Editing a minibinder against pyrroloquinoline-quinone synthase

The target is pyrroloquinoline-quinone synthase from Actinomycetes, an enzyme that helps make the redox cofactor PQQ. The site is a helical surface where hydrophobic side chains lie among charged ones.

Target sequence, possibly one domain of the protein: MIDFEAELRAVPERRYHHLHPFNRRMHAGTLSPQELRGWILNRFHYQRAIPIKDALIVAKLPDPRLRRMWIRRIIDHDGAASGEGGLERWLRLGEAAGLTRDEMWSGDAVLPGVRLAVDGYVNLCRHGTPLEAVAASLTELFAPDLMRERIAAFERHYPWIDQDGLRYFRVRVNQGRRDGAEALPLVLAWARTREQRQSALAALAYKCEVLWTLLDAVERAYR

Starting binder, 63 residues: MSLKQSAEDLLEVLNQTPFDNATDEERARVAEIKAGLRSGSATRIDIYAGRKLLFKLRGRSRE

Co-folded model of the target and the binder:
Amino acid sequence: MIDFEAELRAVPERRYHHLHPFNRRMHAGTLSPQELRGWILNRFHYQRAIPIKDALIVAKLPDPRLRRMWIRRIIDHDGAASGEGGLERWLRLGEAAGLTRDEMWSGDAVLPGVRLAVDGYVNLCRHGTPLEAVAASLTELFAPDLMRERIAAFERHYPWIDQDGLRYFRVRVNQGRRDGAEALPLVLAWARTREQRQSALAALAYKCEVLWTLLDAVERAYR
Amino acid sequence: MSLKQSAEDLLEVLNQTPFDNATDEERARVAEIKAGLRSGSATRIDIYAGRKLLFKLRGRSRE
């Protein structure tokens, strides 16, 4: 019998968006500035949904210890005060790439495929079981390596983006590692039956498709 | 986001997606979903099911 942890890791290994042609072009330095801006603007729609989906997950956790643990993700993105947090760092990336904060906050240019993807993730967290919602977050196991590769690619190929614009990626290396390390034991402990394990694997694959769909939409629109 | 916007977004993505690796039954199901989206009869449950089918078929096409 294949180890369940190995099955979980195999899903994003094959399906996570590090493999997407748009991401490969980003890391190879072949995105135009317009393509890069398009991605940053559209990805912000996903970024601003993260605290919302995490609030939905917190509401599913009956144990105060688990809620205290998970709430840190909301603070990581919303910040402890105005001008802090992952949303602020993403806005600074957008400014470094030539976007305005008004463009990013308005959402007017967000693509239908991006809205579809983000709505899908939020609704998985709203309507899914605690197991499904937490399992979907296991894409964080792959995020630290992706962020390290992205930092290197930006420094090499997009030096016109100021170093302060890369702060989001640097901070997420450690935050993503923590998030994955906290979520994985919960999934392993909760998924006891065959049906529960299949449900967790399906939720994780669904999250991979959320991320892939976002990049499909951006790639199509800015080609 | 509104039910109308969700239906329009799903329909647009379904229209843009080739389902070359789908079975005849799956392609028929996609056509049925699109018809419900176009007619305005799709519920939130229908949109959820349609998105799940889209993600399943798209994920398969990359294997």

Every structure and effect on binding described here is predicted by computation, not measured. Each mutant is made from and compared with the reference, meaning the best design so far. The first reference is the starting binder, which meets the target mainly through helices 1 and 3. Edits always refer to binder residues.

Met1Phe/Arg51Met/Arg62Glu is expected to be a weaker binder. In helix 3, Met51 still lies against target Leu116 and Gly120, but lacks arginine's salt bridge to Asp119 and hydrogen bond to Tyr206. Glu62 gives up target Glu209 and Trp212, and the binder's Glu63 loses its salt bridge to target Arg15. At the N-terminus, Phe1 trades target Arg115 for His45. The binder's Tyr48 gains packing, but the lost polar contacts may outweigh it.

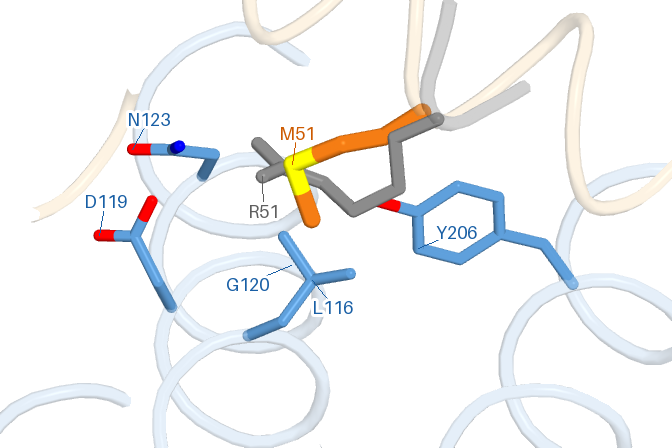
Arg51Met, with the old side chain gray, the new one orange, and target Leu116, Asp119, Gly120, Asn123 and Tyr206 blue. Only one of the repeated predictions is pictured each time, with dashes for its possible hydrogen bonds; the text follows the consensus of the predictions, so the two can differ.

Leu10Tyr/Arg62Tyr/Glu63Tyr is strongly disfavored by the calculation. In the reference, Leu10 of helix 1 rests on target Leu116, while Arg62 and Glu63 pair with target Glu209 and Arg15, respectively. Tyrosine cannot form those salt bridges, but the mutant cannot be placed reliably on the target, so the cause remains uncertain.

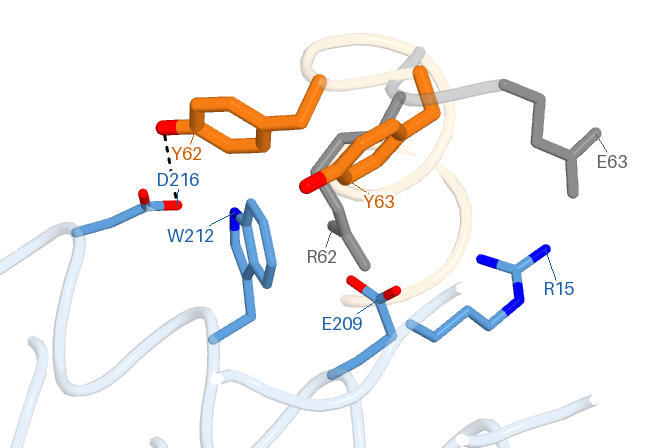
Arg62Tyr/Glu63Tyr beside target Arg15, Glu209, Trp212 and Asp216.

Arg51Lys leaves predicted binding about the same and is not kept. Lysine preserves the contact with target Leu116 and the salt bridge to Asp119. It lets go of target Gly120 and Tyr206 but hydrogen-bonds to Asn123, while the binder's Tyr48 settles against target Asn123 and Leu124. The gains and losses appear to balance.

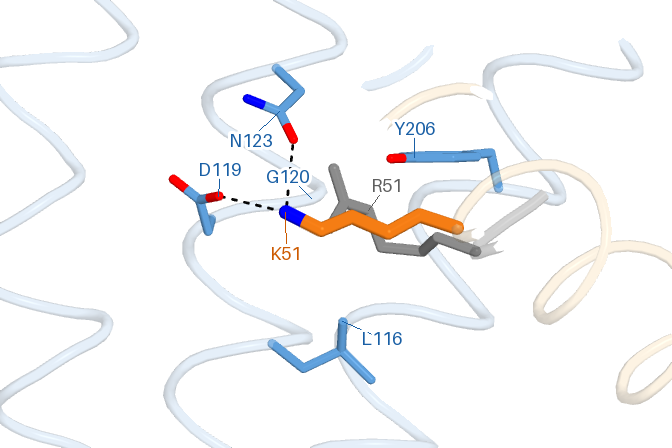
Arg51Lys among target Leu116, Asp119, Gly120, Asn123 and Tyr206.

With Gly36Ala, the calculation shows no real preference, and the reference stays. Alanine generally suits a helix better than glycine, but this position in helix 2 makes no lasting contact with the target in either form.

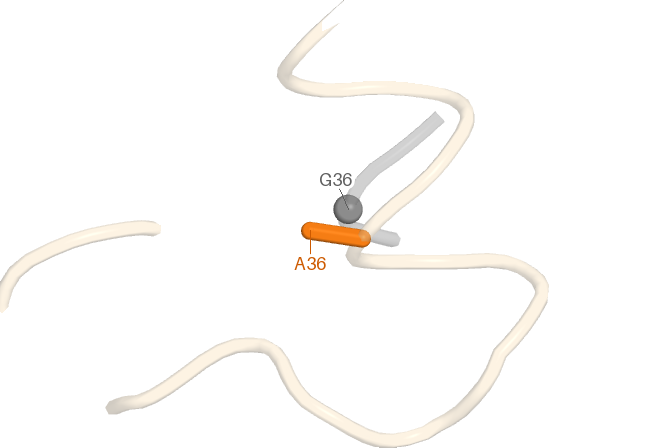
Gly36Ala, with no target residue near enough to draw.

Leu3Lys is likewise neither favored nor disfavored, and is set aside. Neither side chain engages the target from this spot early in helix 1, which probably explains why a new charge matters so little.

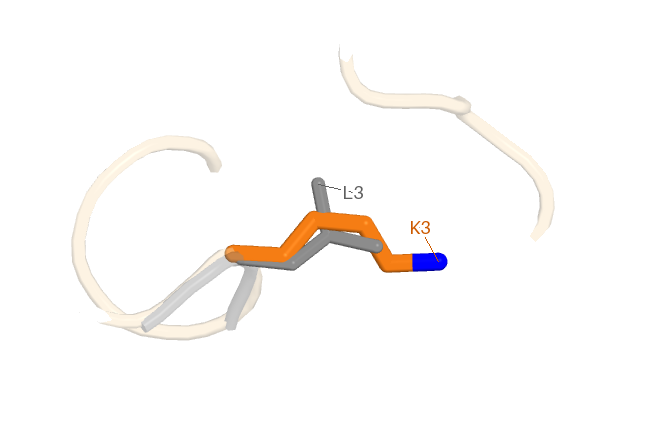
Leu3Lys, without any nearby target residue to show.

Asp9Ile is expected to be a much weaker binder. From helix 1, Asp9 touches target Pro112 and forms a salt bridge with Arg115. Isoleucine keeps Pro112 and reaches target Leu116, but abandons Arg115. Further along the helix, Glu12 and Gln16 lose their contacts with target Pro112 and Arg220. The charge pair may therefore hold helix 1 in place in a way that hydrophobic contact cannot.

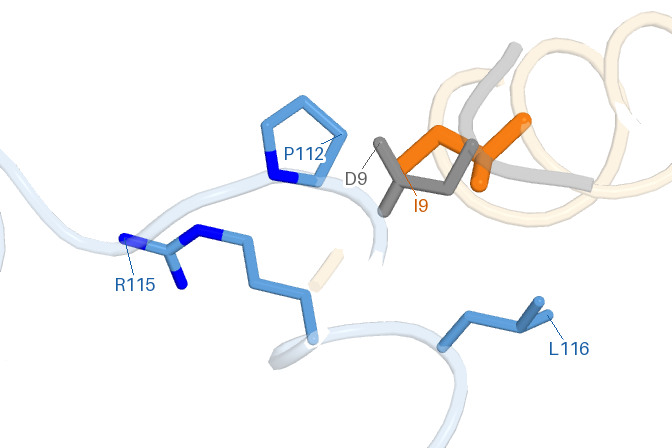
Asp9Ile facing target Pro112, Arg115 and Leu116.

For Lys52Arg/Phe55Tyr/Arg58Gln, much weaker binding is predicted. These positions all lie in helix 3. In the reference, Lys52 grazes target Tyr206, Phe55 nestles among target Tyr206, Glu209, Val210 and Thr213, and Arg58 hydrogen-bonds to target Thr213 and pairs with Asp216. No dependable bound arrangement emerges for the mutant, so its contacts cannot tell us which edit does the damage.

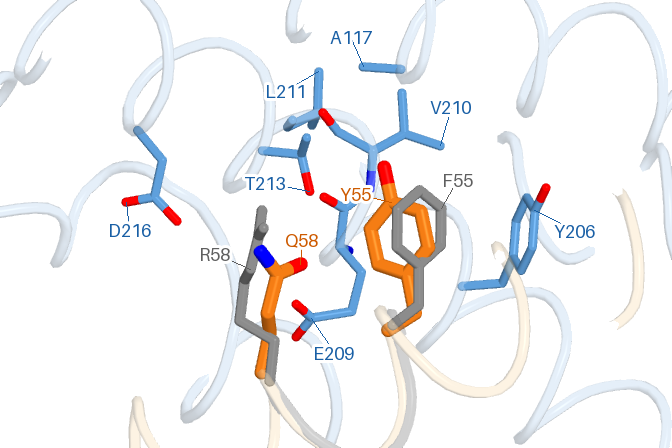
Phe55Tyr/Arg58Gln laid onto the earlier design's pose, near target Tyr206, Glu209, Val210, Thr213 and Asp216.

Met1Phe/Asp9Ala/Phe55Trp is also heavily disfavored, and its placement is uncertain. It replaces the methionine lying against target Arg115 and Asp119, removes the acid that pairs with Arg115, and enlarges the ring at position 55. Harm from losing the acid would agree with Asp9Ile, though the other edits may contribute.

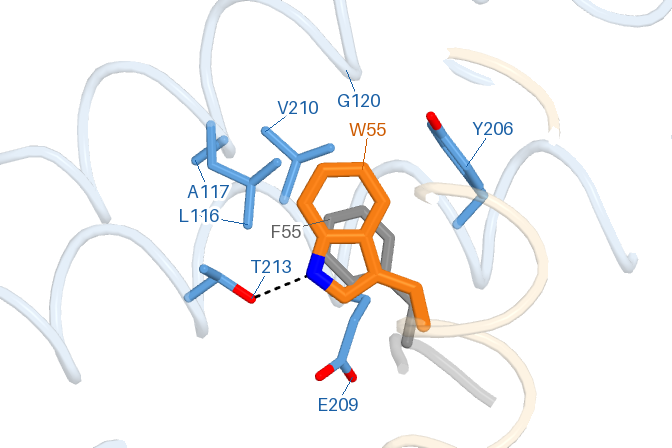
Phe55Trp with target Leu116, Tyr206, Glu209, Val210 and Thr213.

Arg62Asp is expected to bind more weakly. At the end of helix 3, Arg62 sits close to another positive residue, target Arg15, and aspartate turns that repulsion into a salt bridge. However, it forfeits arginine's salt bridge to target Glu209 and its packing against Trp212. Those contacts seem to be worth more than the new pair, so a residue should be judged by all its neighbours.

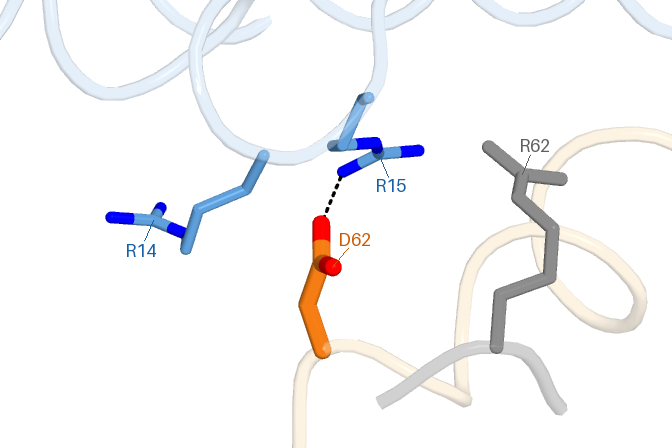
Arg62Asp near target Arg14 and Arg15, with the old binder laid onto the new pose.

Lys52Leu/Arg58Lys/Gly59Asn is disfavored by a wide margin. The binder sits differently, with Leu52 covering target Leu116, Ala117 and the patch that Phe55 occupies in the reference. Lys58 loses arginine's links to target Thr213 and Asp216, and the backbone hydrogen bond at position 59 moves from target Arg15 to Arg220. Broader packing by one residue apparently does not pay for the rearrangement.

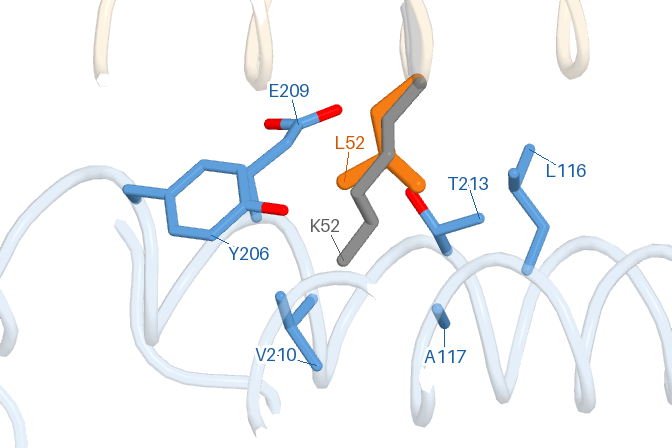
Lys52Leu by target Leu116, Ala117, Tyr206, Glu209, Val210 and Thr213, with the old binder laid onto the new pose.

With Phe55Asn/Arg58His/Arg62Met, the calculation points to a much weaker binder. A small polar side chain replaces the ring that covers target Tyr206, Glu209, Val210 and Thr213, and the two arginines that pair with target Asp216 and Glu209 are gone. Helix 3 probably loses much of its grip, but the mutant's position on the target is too uncertain to confirm this, and no single edit can be blamed.

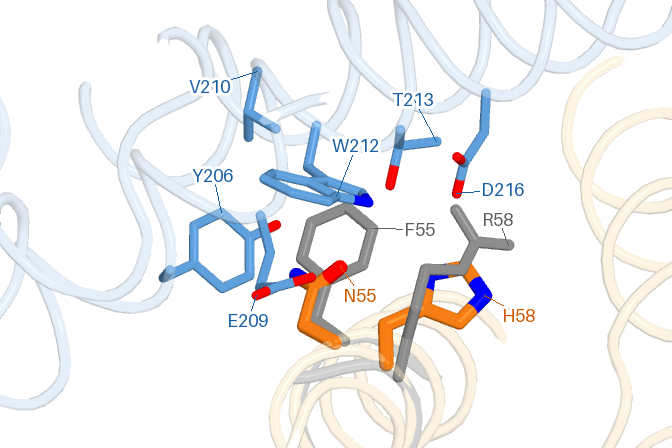
Phe55Asn/Arg58His laid onto the earlier design's pose, beside target Tyr206, Glu209, Val210, Trp212, Thr213 and Asp216.

Phe55Tyr on its own is expected to make a far weaker binder. The ring stays against target Tyr206 and Glu209 but leaves Val210 and Thr213, and the binder's Arg51 comes off target Leu116. A new salt bridge from binder Arg58 to target Glu209 does not compensate. Tyrosine adds only a hydroxyl, which suggests that this spot lacks either room or a polar partner for it.

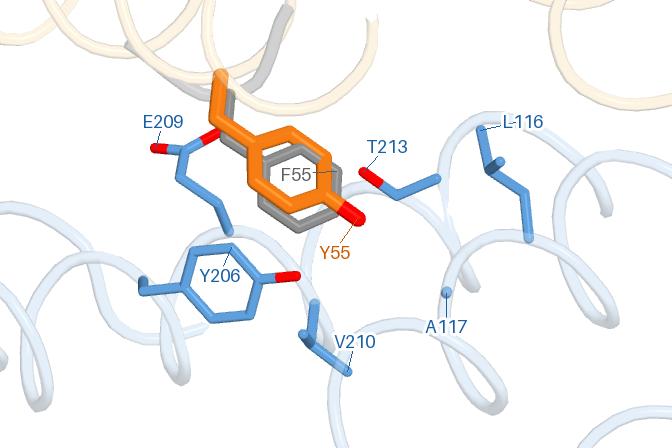
Phe55Tyr facing target Leu116, Ala117, Tyr206, Glu209, Val210 and Thr213.

Glu12His/Gln16Glu/Arg60Thr is favored by the calculation and becomes the reference. In helix 1, Glu16 keeps glutamine's contact with target Arg220 and adds a salt bridge to it. His12 rests on target Pro112 as glutamate did, and Thr60 in helix 3 drops a glancing contact with target Arg15. The new charge pair is the likeliest explanation, but no mutant isolates it.

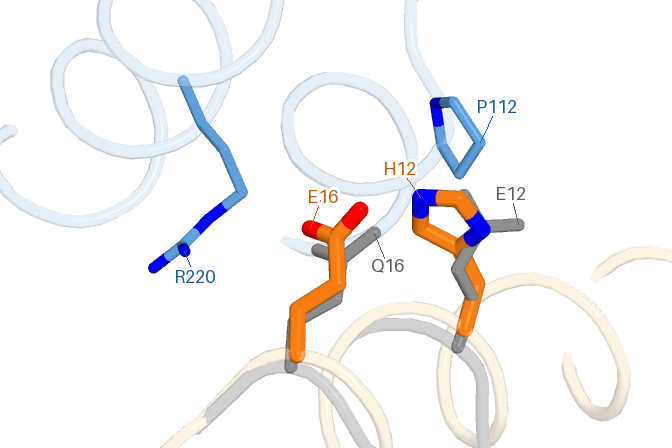
Glu12His/Gln16Glu opposite target Pro112 and Arg220.

Against this reference, Met1Thr/His12Tyr/Phe55Tyr is strongly disfavored. Thr1 hydrogen-bonds to target Asp119 but leaves Arg115, and Tyr12 stays on target Pro112. Tyr55 again loses target Val210 and Thr213, while the binder's Glu16 and Arg51 part from target Arg220 and Leu116. Given its effect alone, Phe55Tyr is the leading suspect.

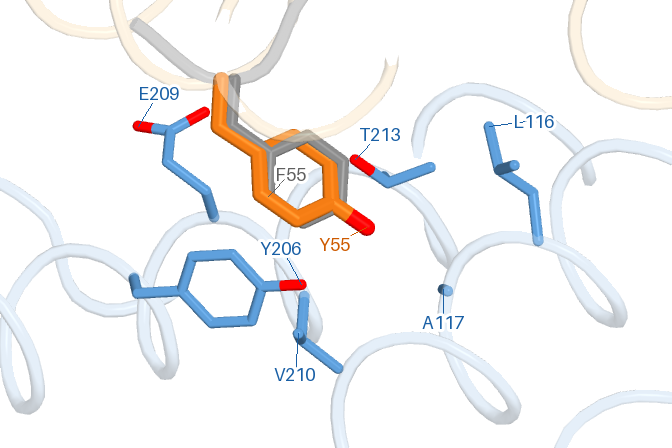
Phe55Tyr alongside target Leu116, Ala117, Tyr206, Glu209, Val210 and Thr213.

Arg51Gln is expected to be a stronger binder and is carried forward. Glutamine stays on target Leu116, releases Gly120 and Tyr206, and replaces the salt bridge with hydrogen bonds to target Asp119 and Asn123. Elsewhere in the binder, Ser6 gains a hydrogen bond to target Asp119, Asp9 reaches target Leu116, and Tyr48 meets target Leu124. Lysine also reached Asn123 without a predicted gain, so the benefit may come from a shorter, neutral but still polar side chain letting its neighbours approach.

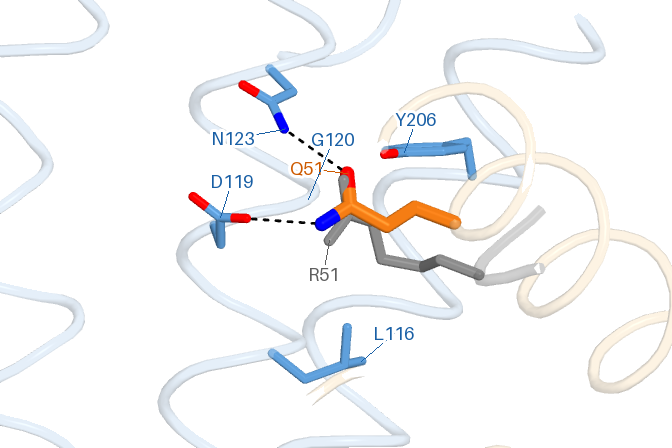
Arg51Gln among target Leu116, Asp119, Gly120, Asn123 and Tyr206.

The best design carries Glu12His/Gln16Glu/Arg51Gln/Arg60Thr. Its interface is modelled with confidence, and it is expected to be a much stronger binder than the start.

Final sequence: MSLKQSAEDLLHVLNETPFDNATDEERARVAEIKAGLRSGSATRIDIYAGQKLLFKLRGTSRE

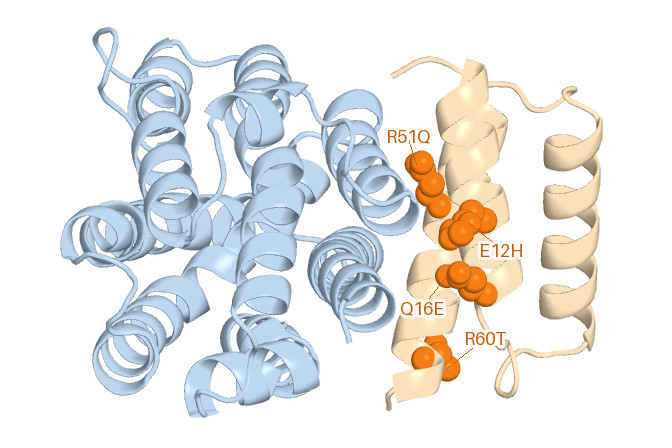
The final complex, with the target pale blue, the binder pale orange and the changed side chains as orange spheres.

The predictions favor a binder that covers target Leu116 with Leu10, Val13, Leu54 and Phe55, and sets that phenylalanine against target Tyr206, Glu209, Val210 and Thr213. Around this core, they favor acids at binder positions 9 and probably 16, facing target Arg115 and Arg220. Arginine is preferred at 62 for target Glu209 and Trp212, and probably at 58 for target Thr213 and Asp216, though 58 is never edited alone. Position 51 does best with a neutral amide reaching target Asp119 and Asn123, while positions 3 and 36 tolerate the edits tried. The calculation argues against adding a hydroxyl to Phe55, trading Asp9's charge for hydrophobic bulk, or reversing Arg62's charge to suit a single neighbour.